# Design review: a minibinder for a Paenibacillus DUF5071 protein

The target is a DUF5071 domain-containing protein from Paenibacillus.

Target sequence: MLQERGSHVKIDNLPTDKHDFKSVELLAGLEESQVIPLIPKLLEWVQDINWPIAAAVADLLQKYKVHTVSHIEAVFLLRNDSIWIYNILAYLMNEWDSRSVSALSSSILKLAQAPDVYEDTDLLAVEMLWKHRLITKKAAAVLLETKLSDTEGMLNRFTAEQRNLYQTMENERLHILGTDPAQMMNHLLNYSDETFGQKRELENLLRRQEEIAATINRIME

Starting binder sequence: MSLEEMLKILLRFIAKGQPAARDFFENYLEAAGQRAHHARYLAKKVEGADEEVIDEVLEEVLEEI

Here is the predicted structure of the unmutated complex.
């Protein structure tokens, strides 16, 4: 509270670090006109939902849905941070009403149509559109079946010999984690970076296949 | 070796782009109750990073587990 005559004091109410709950509490008490300019910076706190204040900032932003739309759209269109996009869809917009979601319907549809094989933001996008009646069940099924077919095509490129090798590598990794982490260095040096990369790709495709199937089941039940 | 030493070694390998080091690091965090996306966020932050960022992430991880 600054009441000095003849000077202007700019008050920056943005959180200073991941533990600054006091700033979030103060923001909750401010007038709308004071918070709206801060929204782009506040949205950055959703980049890692594990940050202590991230949930509190997400709750604060629920009061400002209309004013977040243009900034969320910018994050979706830039598409350089799939984890941030995931967190916005899954944790910020999860409880949004259909009217608020529909303001982003074009951008969410673009996410739904663009494969994101590592973070599955495209799957979240399809499910959000369906949940809010912005896409038909039939159109959602076509998108998901295409993604499933593409994923199965990629999985078919791995030979039985590769799969056996990667299973052996995974069993070794799990053994090290459970019993003898000192052997971690030997494991890391025992295979090429290319082999580890291919193993990671196969494991991610299997995970994605399961997630696409689960998404289909949730929509079609 | 200590958990801190092991995690720092993993983070240094992640900074060099070694895929298996990411798998170990992410699994240790998930086993300690961390979300998968948080583990991936931290690993992504470390890619190509210097020792200052590595130490920052290490301190955050040790505080969390």
């Amino acid at each position: 509270m600054l009441q000095e005559r003849g000077s202007h004091v700019k008050i920056d109410n943005l959180p200073t670090d991941k533990h600054d709950f006091k700033s979030v509490e103060l923001l909750a008490g401010l007038e709308e006109s004071q918070v709206i300019p801060l929204i782009p910076k506040l949205l950055e706190w959703v980049q890692d939902i594990n940050w202590p204040i991230a949930a509190a900032v997400a709750d604060l932003l629920q009061k400002y849905k209309v004013h977040t739309v243009s900034h969320i759209e910018a994050v979706f269109l830039l598409r350089n941070d799939s984890i941030w996009i995931y967190n916005i869809l899954a944790y910020l917009m999860n409880e949004w009403d259909s009217r608020s979601v529909s303001a982003l319907s074009s951008s969410i549809l673009k996410l739904a149509q663009a494969p994101d094989v590592y973070e599955d933001t495209d799957l979240l996008a399809v499910e959000m559109l369906w949940k809010h009646r912005l896409i038909t069940k039939k159109a959602a099924a076509v998108l998901l079946e295409t993604k499933l077919s593409d994923t199965e095509g990629m999985l078919n490129r791995f030979t039985a010999e590769q799969r056996n090798l990667y299973q052996t590598m995974e069993n070794e990794r799990l053994h090290i984690l459970g019993t003898d982490p000192a052997q971690m260095m030997n494991h890391l040096l025992n295979y090429s970076d290319e082999t580890f990369g291919q193993k990671r790709e196969l494991e991610n495709l299997l995970r994605r296949q399961e997630e696409i199937a689960a998404t289909i089941n949730r929509i079609m039940e | 070796m200590s958990l801190e030493e092991m995690l720092k070694i993993l983070l240094r390998f992640i900074a060099k782009g070694q895929p298996a080091a990411r798998d170990f690091f992410e699994n240790y965090l998930e086993a300690a109750g961390q979300r998968a996306h948080h583990a991936r966020y931290l690993a992504k932050k470390v890619e190509g990073a210097d020792e200052e960022v590595i130490d920052e992430v290490l301190e955050e991880v040790l505080e969390e587990i």

Every structure and binding outcome here comes from computation, not from experiment.

## 1. Y41N

Y41N, in binder helix 3, is predicted to weaken binding relative to the starting design, which remains the parent. The tyrosine rests against target D48, W51 and I83, whereas the mutant cannot be placed on the target with confidence. Asparagine is probably too small and polar to cover the surface that the ring covers.

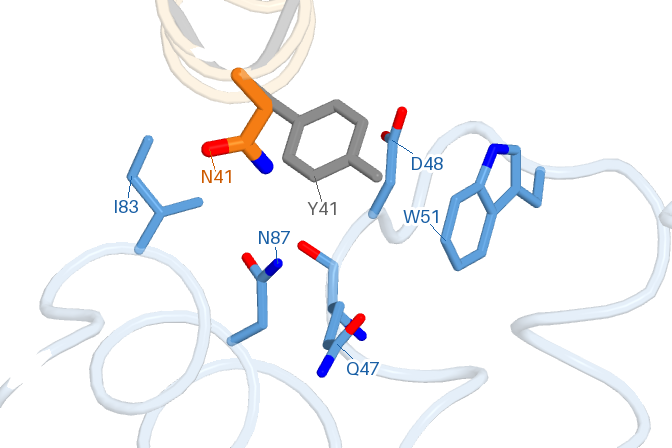
Y41N laid onto the parent's pose, with the old side chain gray, the new one orange, and target Q47, D48, W51, I83 and N87 blue. Here and below, any dashes link polar atoms that lie close in one sampled model; a bond that most other predictions lack is treated as absent in the text.

## 2. H37S

H37S, also in helix 3, scores level with the parent and is not kept. The histidine lies against target Y86 and hydrogen bonds to target E119; serine holds no lasting contact. Binder N27 and Q34 also lose their contacts with target L177 and N50, respectively. The unchanged outcome suggests that histidine contributes little here.

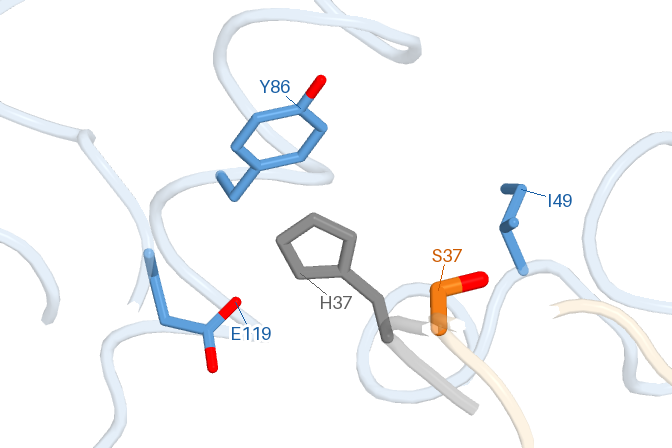
H37S with target I49, Y86 and E119.

## 3. N27K

With N27K in helix 2, predicted affinity is higher. Asparagine sits against target R173 and L177, while lysine keeps the R173 contact and forms salt bridges with target E170 and E203. These bridges appear to outweigh repulsion from nearby target R173 and K199. Binder D23 also pairs with target K199, although it moves near E170, and binder F24 leaves target L188. This mutant becomes the parent.

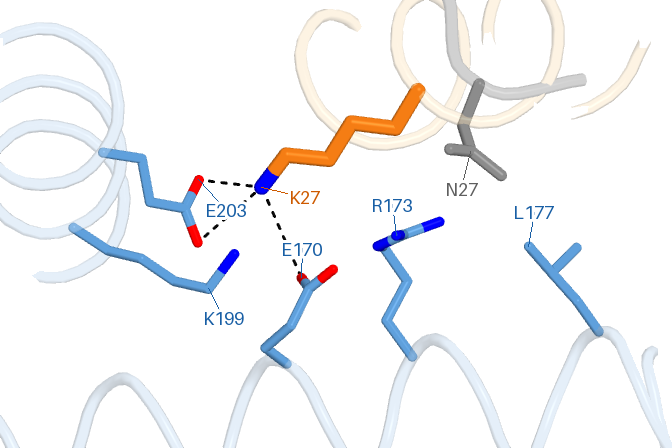
N27K among target E170, R173, L177, K199 and E203.

## 4. R40Q

The helix 3 mutant R40Q is expected to be a weaker binder and is set aside. Arginine lies along target E119 and forms a salt bridge with it, but glutamine only grazes target I83 and E119. Binder H37 loses its hydrogen bond to the same glutamate. A neutral amide seems a poor substitute for the positive charge.

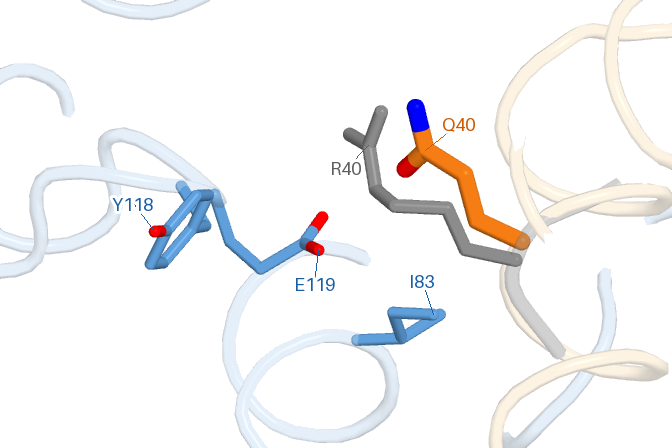
R40Q beside target I83, Y118 and E119.

## 5. R35K

R35K, in the loop before helix 3, leaves predicted affinity about the same, so the parent stands. Arginine contacts target I49 and hydrogen bonds to target N50, while lysine merely brushes target I49 and Y91. The arginine's particular contacts appear dispensable, at least when the charge is preserved.

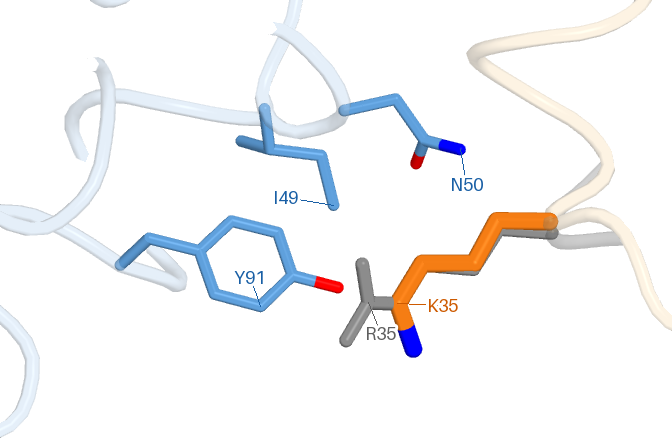
R35K near target I49, N50 and Y91.

## 6. A20L

A20L, in helix 2, scores far below the parent and is dropped. The alanine methyl group fits against target L188 and F196, and with leucine no reliable binding pose emerges. Although these neighbors are hydrophobic, there is probably too little room for a larger side chain.

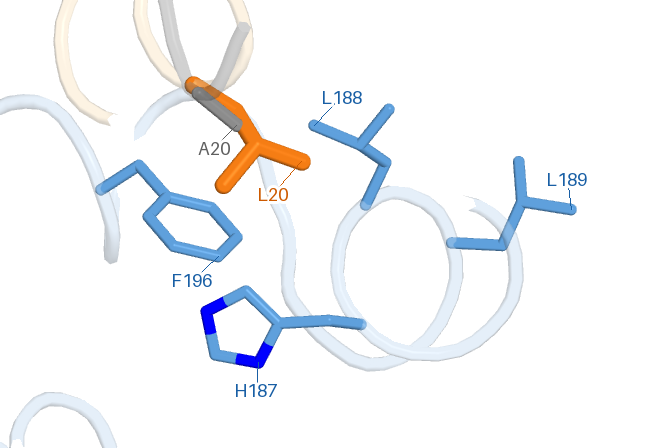
A20L with target H187, L188, L189 and F196.

## 7. Y28R

Predicted binding is essentially unchanged by Y28R in helix 2, and the parent keeps its tyrosine. The ring leans on target L177, which arginine hardly reaches. Elsewhere, binder E64 gains a hydrogen bond to target N50. Either the L177 contact is worth little in this parent or the new bond offsets its loss.

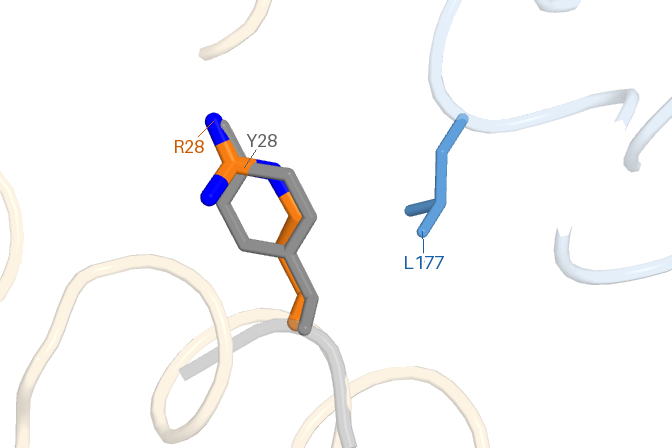
Y28R next to target L177.

## 8. K44I

K44I, in helix 3, scores on a par with the parent and is not carried forward. A glancing contact with target N80 gives way to an equally faint one with target I83. The position seems too peripheral for this swap of charge for hydrophobic bulk to matter.

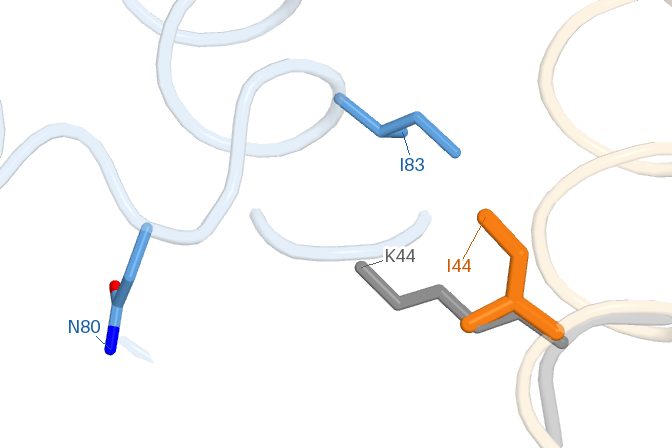
K44I with target N80 and I83.

## 9. H38R

With H38R in helix 3, predicted affinity is lower, so histidine stays. It fits against target D48 and N50 and hydrogen bonds to D48. Arginine makes a salt bridge with D48 and still touches N50, but binder R35 loses target I49 and binder Y41 loses target W51. The longer side chain may disturb neighboring packing by more than the new bridge repays.

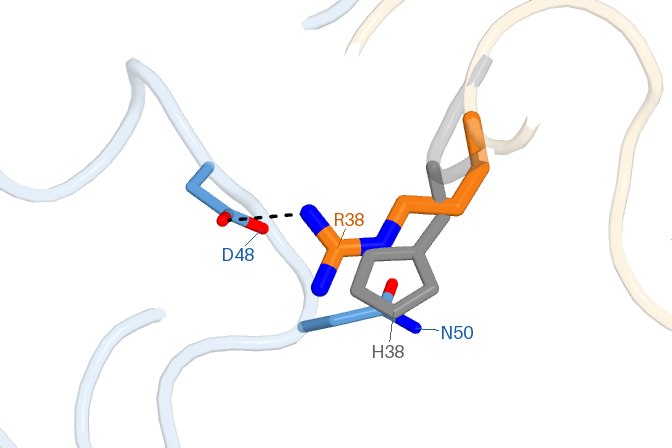
H38R beside target D48 and N50.

## 10. L10F

The helix 1 mutant L10F is expected to bind about as well as the parent and is not adopted. Leucine touches target M184, and phenylalanine extends this to target M185 and L188. The contacts do not explain why the wider coverage brings no predicted gain.

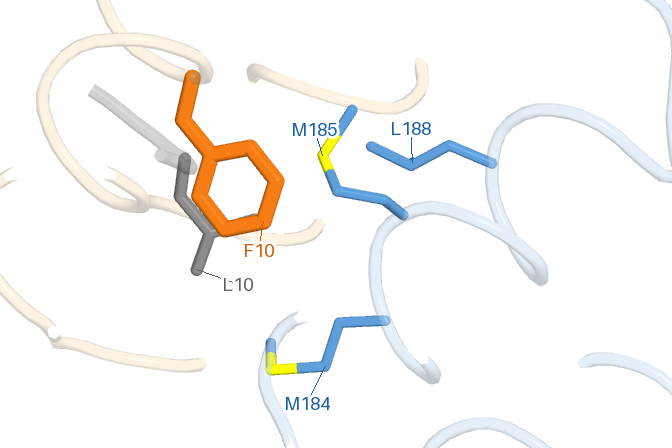
L10F with target M184, M185 and L188.

## 11. E64R

E64R, in helix 4, is predicted to weaken binding sharply and is discarded. The glutamate only skims target N50, yet the mutant has no dependable pose. So light a contact does not account for the loss. Reversing the charge might upset longer-range electrostatics or the binder's own fold.

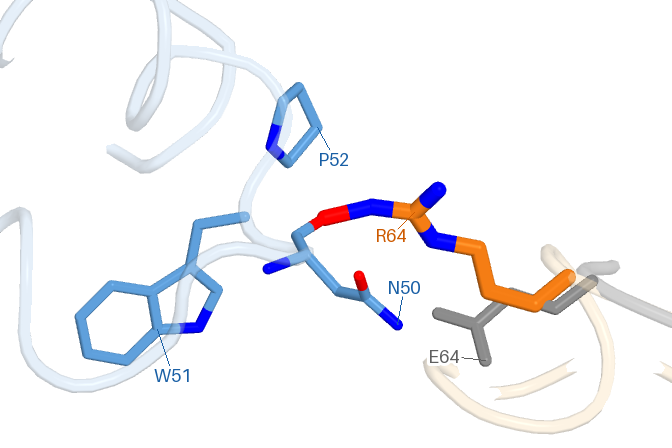
E64R near target N50, W51 and P52.

## 12. M6F

M6F, in helix 1, is predicted to strengthen binding. Methionine reaches only target M184, whereas phenylalanine spreads over target P181, M184, M185 and L188. Binder I9, F24 and Y28 gain contacts with target M185, L188 and M184, respectively, while binder L10 gives up M184. The ring probably helps both helices settle onto this hydrophobic patch. The mutation joins N27K in the new parent.

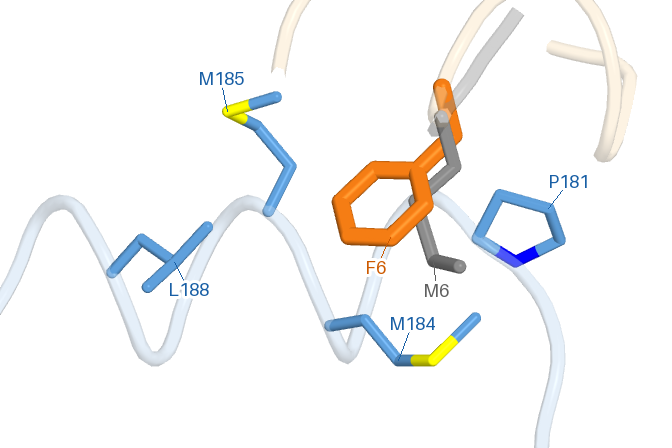
M6F with target P181, M184, M185 and L188, the old binder laid onto the new pose.

## 13. Y28L

Y28L, in helix 2, scores below the parent and is not kept. Tyrosine now rests on both target L177 and M184, while leucine scarcely touches L177. Binder R40 also packs less closely against target E119, though binder H37 gains target I83. Arginine is tolerated in mutant 7, whose parent lacks the Y28 contact with M184, so the ring may matter more once F6 is present. Because both the substitution and the parent differ, that remains uncertain.

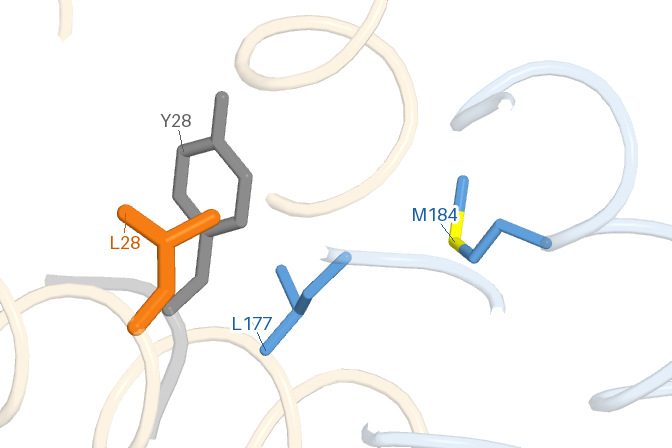
Y28L beside target L177 and M184.

## 14. M1R

M1R, at the binder's N terminus, lowers predicted affinity, and the parent is retained. Methionine lies against target P181, but arginine finds no stable partner. Binder F6, F24 and Y28 also lose target L188, H187 and M184, respectively. The nonpolar terminal side chain may help seat the edge of the hydrophobic patch.

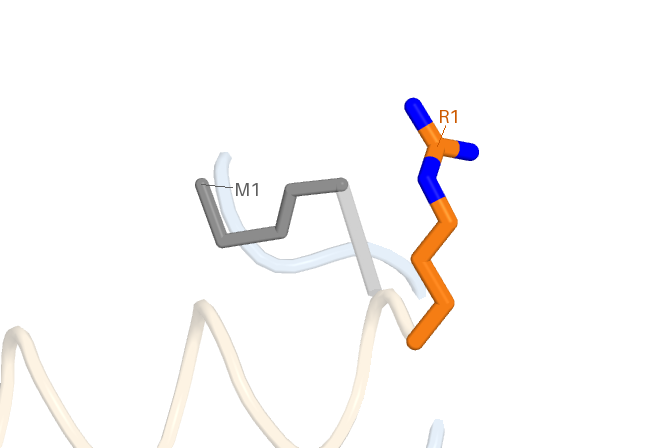
M1R, with the old binder laid onto the new pose and no target residue close enough to be drawn.

## 15. H37R

The helix 3 mutant H37R is expected to be a stronger binder and replaces the parent. Arginine keeps the histidine's contact with target Y86, adds a hydrogen bond to it and reaches target I83. The hydrogen bond to target E119 becomes a salt bridge, and binder A31 meets target L177. Since serine and histidine score alike in mutant 2, the gain probably comes from arginine's reach and charge.

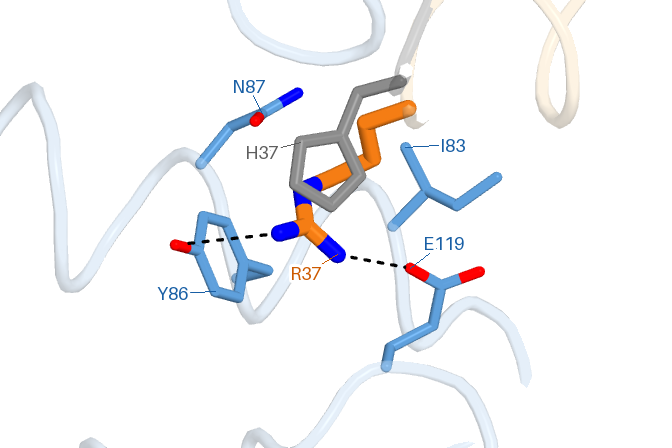
H37R among target I83, Y86, N87 and E119.

## What the predictions favor

The best design of the series carries M6F, N27K and H37R, and its predicted affinity is far higher than that of the starting design. Its interface is modelled with confidence.

Final binder sequence: MSLEEFLKILLRFIAKGQPAARDFFEKYLEAAGQRARHARYLAKKVEGADEEVIDEVLEEVLEEI

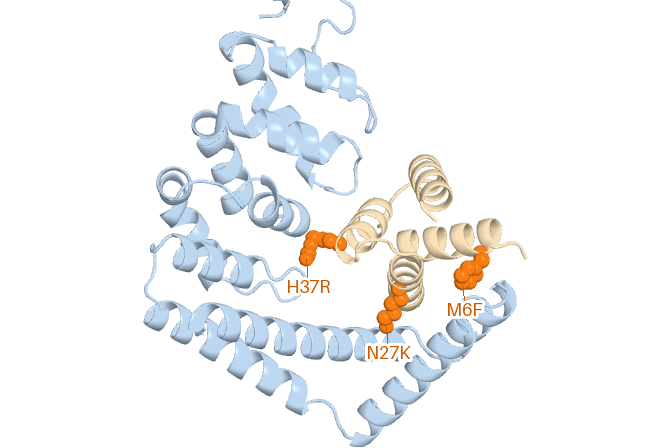
The final complex, with the target pale blue, the binder pale orange and the side chains that differ from the start as orange spheres.

On the target's hydrophobic patch of L177, P181, M184, M185 and L188, the predictions favor large nonpolar or aromatic binder side chains: phenylalanine at 6, supported by methionine at 1 and tyrosine at 28. Binder F24 also lies here, though no mutant tests it. Binder position 20, facing target F196, is best kept small.

At the target's glutamates, they favor long, positive side chains: binder K27 for target E170 and E203, and binder R37 and R40 for target E119. Binder D23 and E26 pair with target R200, and binder E60 with target K18, but these salt bridges are untested. Around target D48, N50 and W51, the preference is for rings, with a hydrogen-bonding histidine at binder position 38 and tyrosine at 41.

The substitutions tried at binder positions 10, 35 and 44 make little predicted difference. The changes to avoid most are added bulk at 20 and charge reversal at 64. The predictions also disfavor a small polar residue at 41, loss of charge at 40, leucine at 28, and arginine at 1 or 38, even though at 38 it adds a salt bridge.